A tyrosine on a loop, next to an arginine, was the most distinctive residue of the site on this target, a DUF2262 domain-containing protein from Campylobacterales. The site also included a histidine and a loop rich in acidic residues. The binder was a helical miniprotein of 84 residues.

Target sequence: MSKIVKDKIFGEMEYKHSWIKRDSFIFLDKAYMVNVVAQAYRGDNILESQQFNYSNFRNYLEEHKEFIKKKLAEYCKVALNIDIALSECMEPKTIIFERDGSWGILFDSDYDIENGVALFFVNDEMKVDRQDIFL

Starting binder sequence: SKERRERRRQARAYILQIRRLLGDLLLIIQDMGRYDRLEARYNAIFAGAGANGENGLTPEQEAAAEQLIDDIEEAIEDAAEALR

Co-folded model of the target and the binder:
Amino acid sequence: MSKIVKDKIFGEMEYKHSWIKRDSFIFLDKAYMVNVVAQAYRGDNILESQQFNYSNFRNYLEEHKEFIKKKLAEYCKVALNIDIALSECMEPKTIIFERDGSWGILFDSDYDIENGVALFFVNDEMKVDRQDIFL
Amino acid sequence: SKERRERRRQARAYILQIRRLLGDLLLIIQDMGRYDRLEARYNAIFAGAGANGENGLTPEQEAAAEQLIDDIEEAIEDAAEALR
């Protein structure tokens, strides 16, 4: 039976190689069901830095929405060599909060199935790259 | 197909997770024989998967990947306790 905790910020989370829950997420005005992940090793609690980022991430994304669209579109054009609507290029699947204070959104893309795409935030910088660059 | 794409996504997720766990373990473990055996299991499971999992995993390989993750997590716990 998987371990379950009731975190004061994340709510109910199940441990399966990290603390995980399913939740709805609005991305570019469309709703998706995603995994919300607070990265942790077995026996570790969710950190305050992860809680802080989770508490603020929806507002942060809305506040920087146009810049995010620009960064994602630029990645699609430059790295993937496509110029199509973002909703056709990528689908959010996971929102992950790392223990070091970074966090990000992991996307699947039909235009780069092997590498995926990540929009991530490290040291107050927004980056878009392959998922292995972030993770 | 949608199913094939999902299996490739799952394989990529396992590779990234196991690489992270092995890297974290390497920083703190003193029993290099244990580390080497875990790394060898990783290589055996993923030998045909492609560099980023693009060939996918069989259900048997997925089960082996899950067990390997559990065993690496246990090794990390043991290594951390040994440092205390």

All structures and outcomes described here were computed, and none was measured in an experiment. Each trial made substitutions in the template, the best binder so far, and was compared with it.

## Trial 1: Position 77

Aspartate was put in place of Glu77, in helix 3 of the starting binder, which had no reliably modelled position on the target. The substitution lowered predicted affinity and was dropped. The variant could not be placed either, so no contacts explained the result.

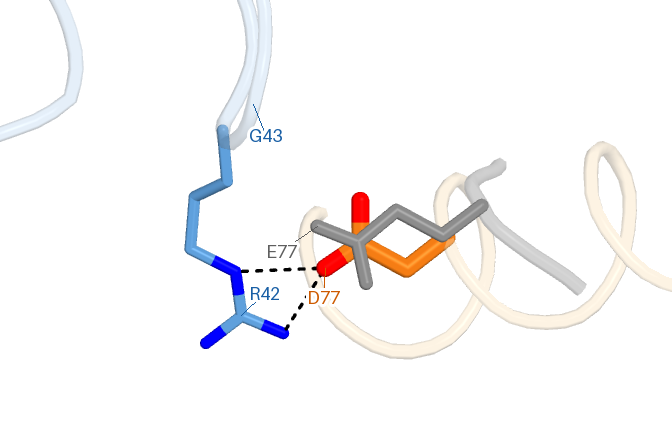
Aspartate (orange) in place of binder Glu77 (gray), with target Arg42 and Gly43 (blue). Dashes in these pictures mark polar contacts in a single prediction; the text follows the consensus of the predictions, so the two can differ.

## Trial 2: Position 21

Methionine was put in place of Leu21 in helix 1, whose contacts were likewise unknown. Incorporating it was predicted to boost affinity greatly, and the variant became the template. The binder now took a defined position, with Met21 against target Tyr41. The longer, more flexible side chain may have fitted the aromatic ring better than branched leucine.

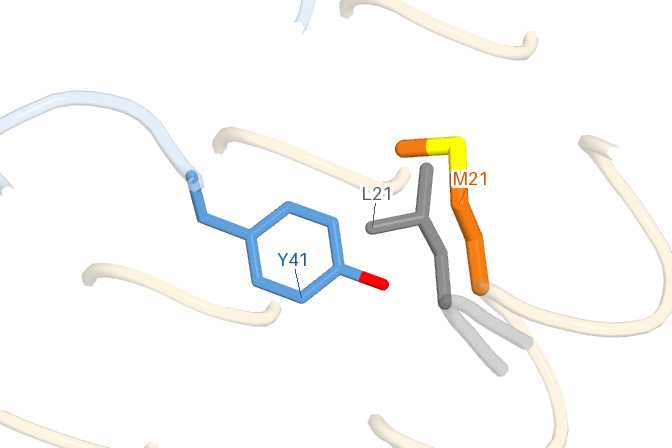
Methionine in place of binder Leu21, with target Tyr41.

## Trial 3: Position 76

Tyrosine was tried in place of Ile76, a helix 3 residue that also lay against target Tyr41. The predicted binding outlook was negative, and isoleucine stayed. Tyr76 kept that contact, while binder Arg8 gained a salt bridge to target Glu114 and binder Arg9 lost its bridge to target Asp110. The bulkier ring may have shifted the binder.

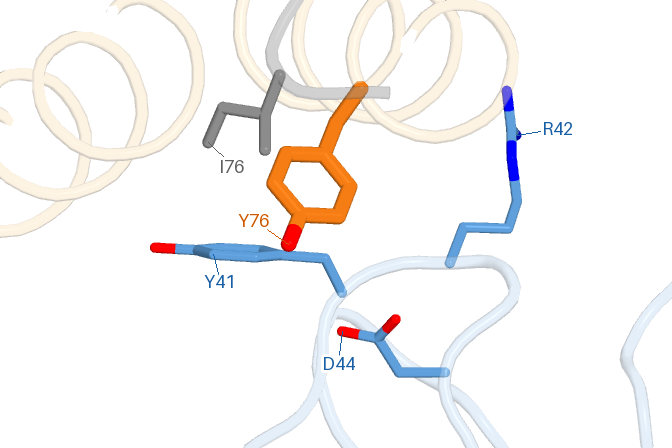
Tyrosine in place of binder Ile76, with target Tyr41, Arg42 and Asp44.

## Trial 4: Positions 12 and 77

Glutamine went in place of both Arg12 and Glu77. From helix 1, Arg12 had formed a salt bridge with target Asp108, hydrogen-bonded to the Ile113 backbone and touched Glu114 and Asn115; Glu77 had only grazed target Arg42. The pair left predicted affinity about the same and was not kept.

Gln12 touched target Glu114 and bonded to its backbone, Gln77 rested on target Arg42, and binder Arg8 paired with Glu114. These contacts may have offset the loss of Arg12, especially with binder Arg9 still available to target Asp108.

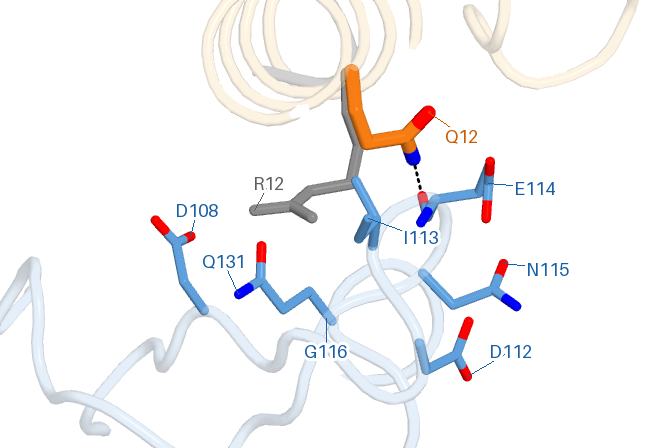
Glutamine in place of binder Arg12, with target Asp108, Asp112 through Gly116, and Gln131.

## Trial 5: Positions 9 and 26

Helix 1 received isoleucine in place of Arg9 and arginine in place of Leu26. Arg9 had formed salt bridges with target Asp108 and Asp110, whereas Leu26 had no lasting contact. In the model, the pair seemed highly favorable to binding, and both entered the template.

Ile9 lay against target Asp108, Arg26 found no steady partner, and binder Arg8 gained a bridge to target Glu114. Isoleucine may have eased crowding among the helix's arginines, or Arg26 may have suited a position outside the interface, but neither was tested alone.

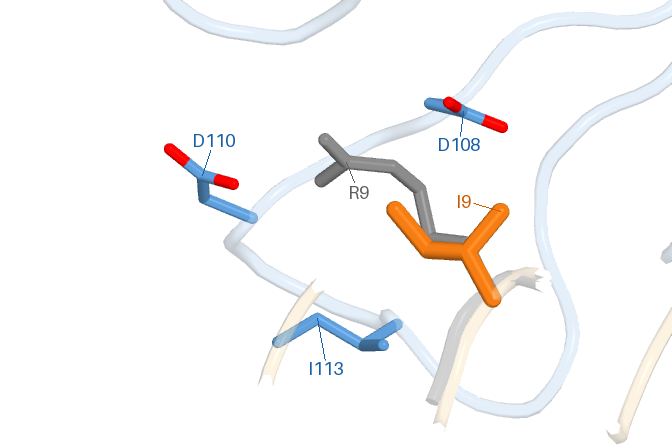
Isoleucine in place of binder Arg9, with target Asp108, Asp110 and Ile113.

## Trial 6: Positions 73 and 76

Aspartate went in place of Glu73, and phenylalanine in place of Ile76. From helix 3, Glu73 had hydrogen-bonded to target Tyr15, His17 and the Arg42 backbone, and both old residues had touched target Tyr41. The substitutions severely compromised predicted affinity and were dropped. No dependable complex emerged, and this trial could not separate their effects.

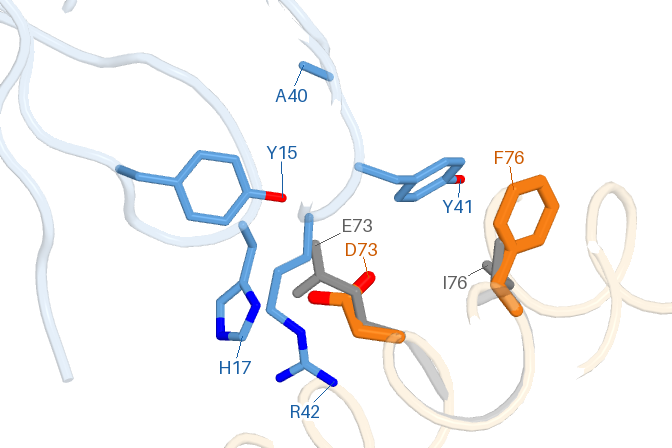
Aspartate and phenylalanine in place of binder Glu73 and Ile76, overlaid on the template's pose, with target Tyr15, His17, Tyr41 and Arg42.

## Trial 7: Position 73

Aspartate in place of Glu73 was next tried alone, shortening the side chain that reached target Tyr15, His17 and Arg42. This sharply lowered predicted affinity, and glutamate stayed.

Asp73 kept the bonds to Tyr15 and the Arg42 backbone and added a salt bridge to Arg42, but lost His17. Neighboring contacts rearranged: binder Glu66 bonded to His17, and binder Glu77 lost its bridge to Arg42. Since the charge was unchanged, glutamate's extra reach probably mattered.

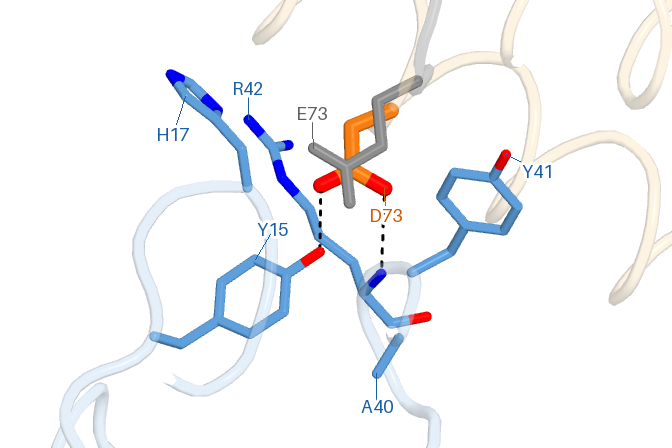
Aspartate in place of binder Glu73, with target Tyr15, His17, Tyr41 and Arg42.

## Trial 8: Position 9

Tyrosine was put in place of Ile9, which had rested on target Asp108. Incorporating it was predicted to reduce affinity greatly, so isoleucine remained. Tyr9 still touched Asp108, and it also met target Lys93 and hydrogen-bonded to Thr94. These added contacts did not explain the loss, although the large ring may have been awkward to accommodate.

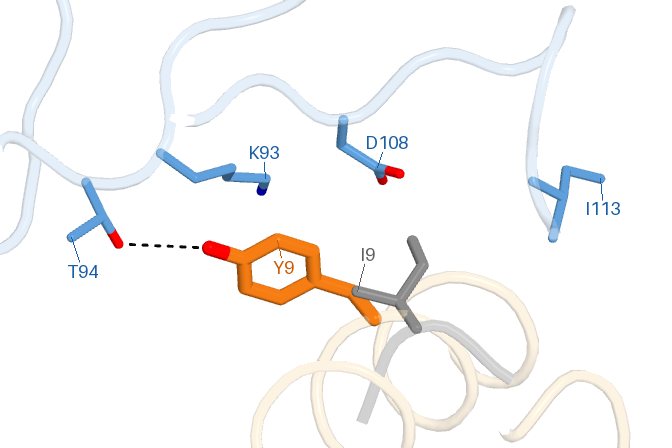
Tyrosine in place of binder Ile9, with target Lys93, Thr94, Asp108 and Ile113.

## Trial 9: Positions 8 and 73

Asparagine went in place of Arg8, and isoleucine in place of Glu73. Arg8, in helix 1, had touched target Ile113 and paired with Glu114; Glu73 had bonded to target Tyr15, His17 and Arg42. The computed binding outlook was strongly negative, and the template stood. The variant had no reliable placement. Isoleucine's side chain cannot hydrogen-bond and asparagine cannot form a salt bridge, so either could have contributed.

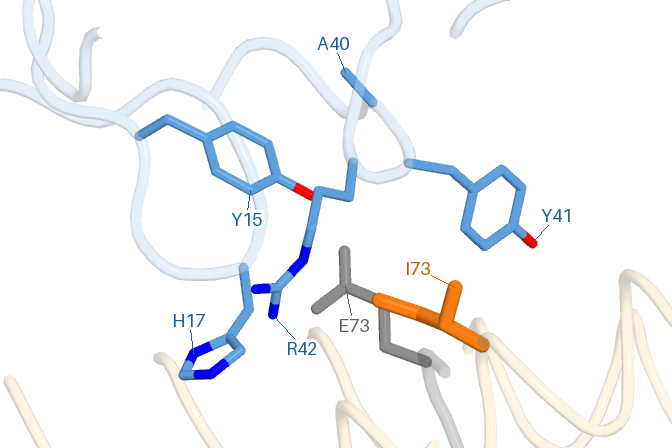
Isoleucine in place of binder Glu73, with target Tyr15, His17, Tyr41 and Arg42.

## Trial 10: Position 69

Glutamine was tried in place of Ile69, a helix 3 residue lying against target His17. In the template, it seemed highly unfavorable to modelled binding and was discarded. The binder's position became uncertain, suggesting that nonpolar packing against the histidine ring had helped to seat it.

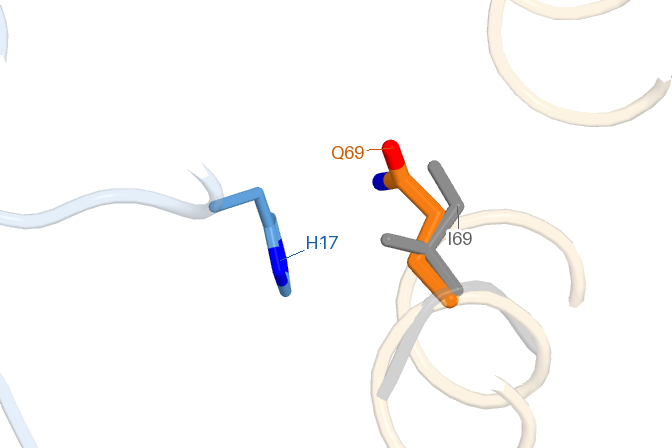
Glutamine in place of binder Ile69, overlaid on the template's pose, with target His17.

## Trial 11: Position 12

Tyrosine went in place of Arg12, which had paired with target Asp108, bonded to Gln131 and the Ile113 backbone, and lain along Glu114 through Gly116. The substitution severely compromised predicted affinity and was not kept. Tyr12 retained only packing against Glu114 and Asn115, while binder Ile9 gained contact with Ile113. Losing the charge and hydrogen bonds was probably costly, particularly with Arg9 no longer there to pair with Asp108.

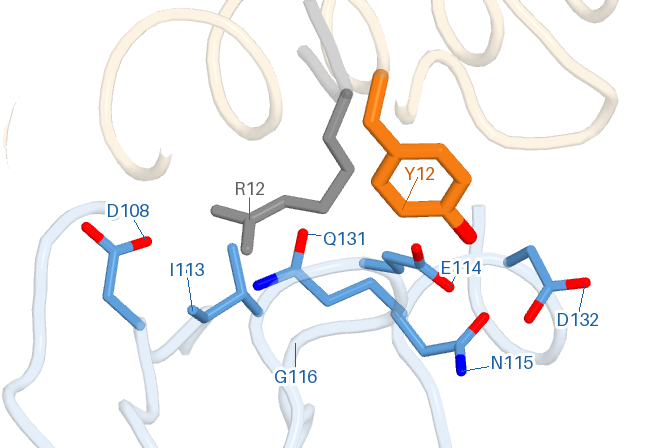
Tyrosine in place of binder Arg12, with target Asp108, Ile113 through Gly116, Gln131 and Asp132.

## Trial 12: Positions 24 and 54

Tryptophan was put in place of Asp24 in helix 1, and valine in place of Glu54 in a loop. Asp24 had touched and hydrogen-bonded to target Tyr41, and Glu54 had touched target Glu114. Together the substitutions lowered predicted affinity steeply and were dropped. The complex could not be modelled with confidence. Tryptophan may have crowded Tyr41, but an effect of valine could not be excluded.

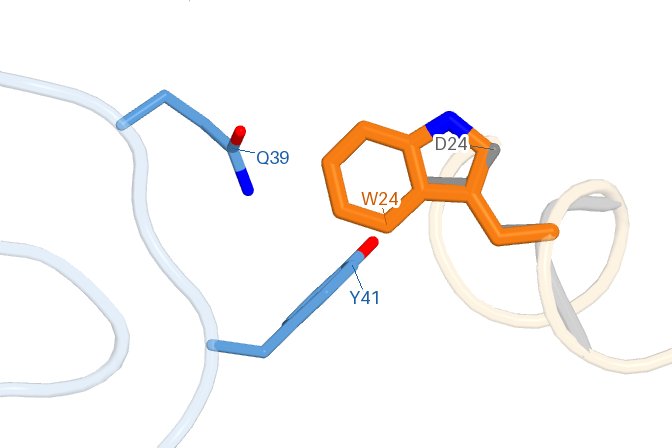
Tryptophan in place of binder Asp24, overlaid on the template's pose, with target Gln39 and Tyr41.

## Trial 13: Positions 12 and 70

Glutamine went in place of both Arg12, the partner of target Asp108 and the adjoining loop, and Asp70, which had hydrogen-bonded from helix 3 to target His17. Incorporating both was predicted to reduce affinity greatly, and neither was kept. No trustworthy arrangement remained. Gln12 had been tolerated in trial 4, so the difference could reflect the loss of Asp70, the changed template without Arg9, or both.

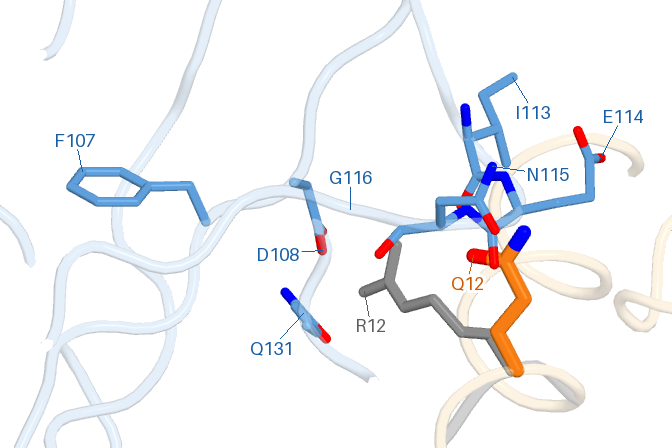
Glutamine in place of binder Arg12, overlaid on the template's pose, with target Phe107, Asp108, Ile113 through Gly116, and Gln131.

## Trial 14: Position 52

Glycine was tried in place of Asn52, a loop residue resting on target Glu114. The predicted binding outlook was roughly neutral, and the template was unchanged. Gly52 scarcely reached Glu114, which suggested that this contact had contributed little.

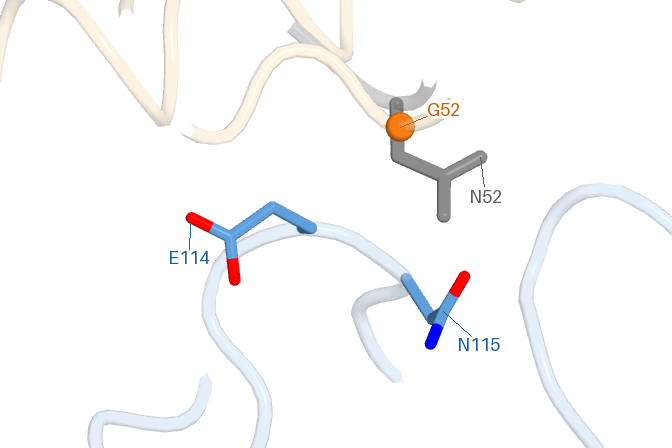
Glycine in place of binder Asn52, with target Glu114 and Asn115.

## Trial 15: Position 76

Glutamate was put in place of Ile76, which had lain against target Tyr41. It seemed strongly unfavorable to computed binding, and isoleucine stayed. The variant found no dependable position, probably because a charged group was a poor substitute for hydrocarbon against the ring.

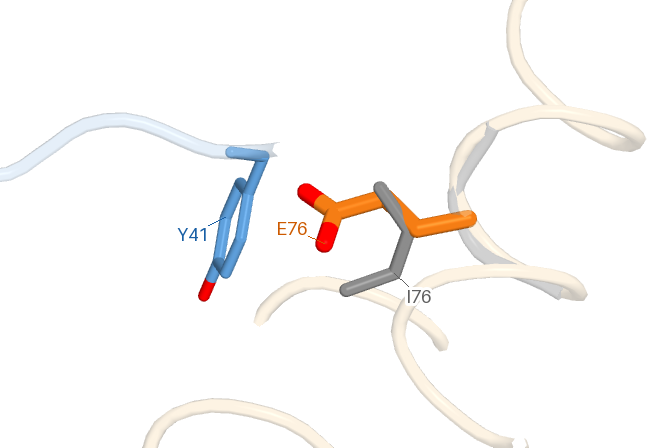
Glutamate in place of binder Ile76, overlaid on the template's pose, with target Tyr41.

## Trial 16: Positions 15 and 77

Arginine went in place of Ile15, and tyrosine in place of Glu77. Ile15, in helix 1, had made no lasting contact, while Glu77 had formed a salt bridge with target Arg42. The pair boosted predicted affinity, and the variant became the template.

Arg15 hydrogen-bonded to the backbone of target Glu114, and Tyr77 lay against Arg42. Binder Asn52 and Glu54 no longer packed against Glu114. Added positive charge by the acidic loop and an aromatic ring against arginine were both plausible benefits, but neither was isolated.

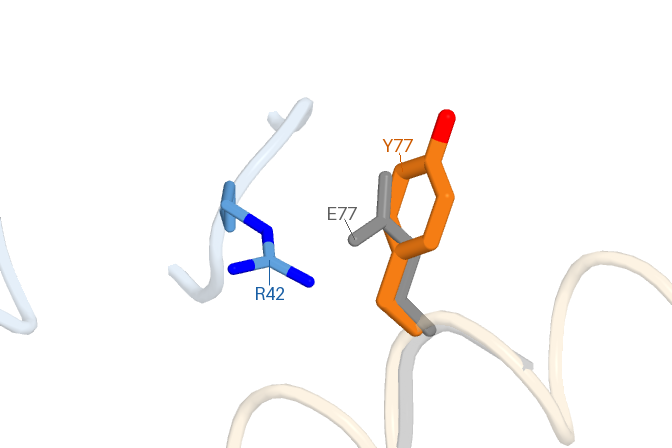
Tyrosine in place of binder Glu77, with target Arg42.

## Trial 17: Positions 12 and 74

Phenylalanine went in place of Arg12, and glutamine in place of Glu74. Arg12 had still bonded to target Asp108, Ile113 and Gln131, whereas Glu74, in helix 3, had no steady partner. The substitutions lowered predicted affinity and were dropped.

Phe12 only packed against target Glu114, Asn115 and Gln131, and binder Arg15 lost its backbone bond. Gln74 gained a hydrogen bond to target Arg42, which apparently did not offset the polar contacts lost from helix 1.

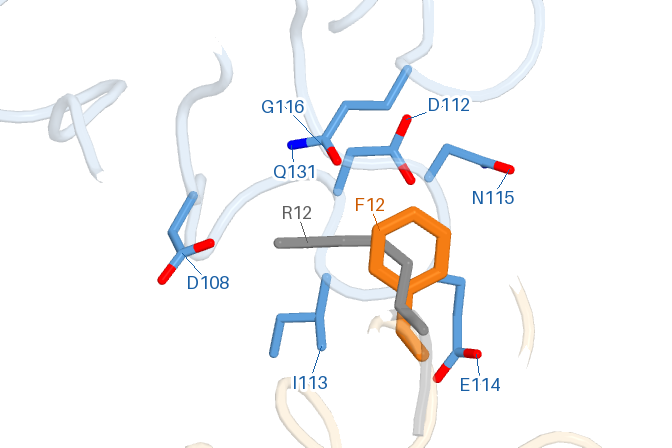
Phenylalanine in place of binder Arg12, with target Asp108, Asp112 through Gly116, and Gln131.

## The resulting binder

The best design came from trial 16 and was predicted to bind far better than the start. It carried the substitutions to Ile9, Arg15, Met21, Arg26 and Tyr77.

Final binder sequence: SKERRERRIQARAYRLQIRRMLGDLRLIIQDMGRYDRLEARYNAIFAGAGANGENGLTPEQEAAAEQLIDDIEEAIYDAAEALR

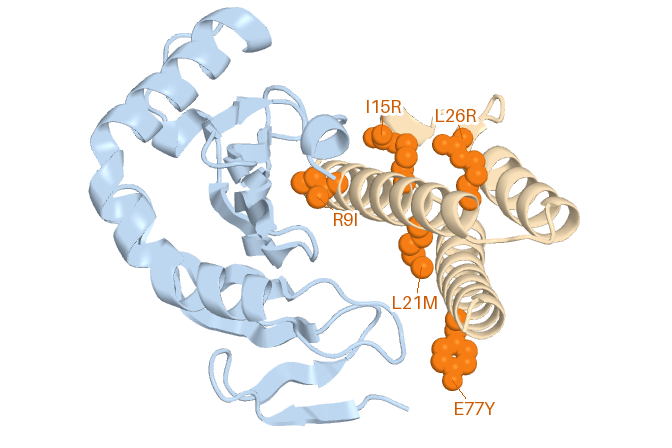
The final complex, with the target pale blue, the binder pale orange and side chains that differ from the start as orange spheres.

Around target Tyr41, the predictions favored nonpolar, nonaromatic packing from binder Met21 and Ile76, alongside a hydrogen bond from Asp24. At target His17 they favored nonpolar Ile69 and the full length of Glu73, which also reached target Tyr15 and Arg42. Binder Asp70 bonded to His17 as well, and Tyr77 rested on Arg42.

Along the target's acidic stretch from Asp108 to Glu114, the predictions favored a basic helix 1, with Arg12 flanked by Arg5, Arg8 and Arg15, and isoleucine at position 9. Binder Leu16 against target Leu135 and binder Arg20 paired with target Glu98 extended the interface, but were never varied.

The predictions argued against aromatic rings at binder position 12, tyrosine at 9 or 76, glutamine at 69, a shorter acid at 73 and a negative charge at 76. Side chains of suitable length and chemistry appeared to matter more than simply adding contacts.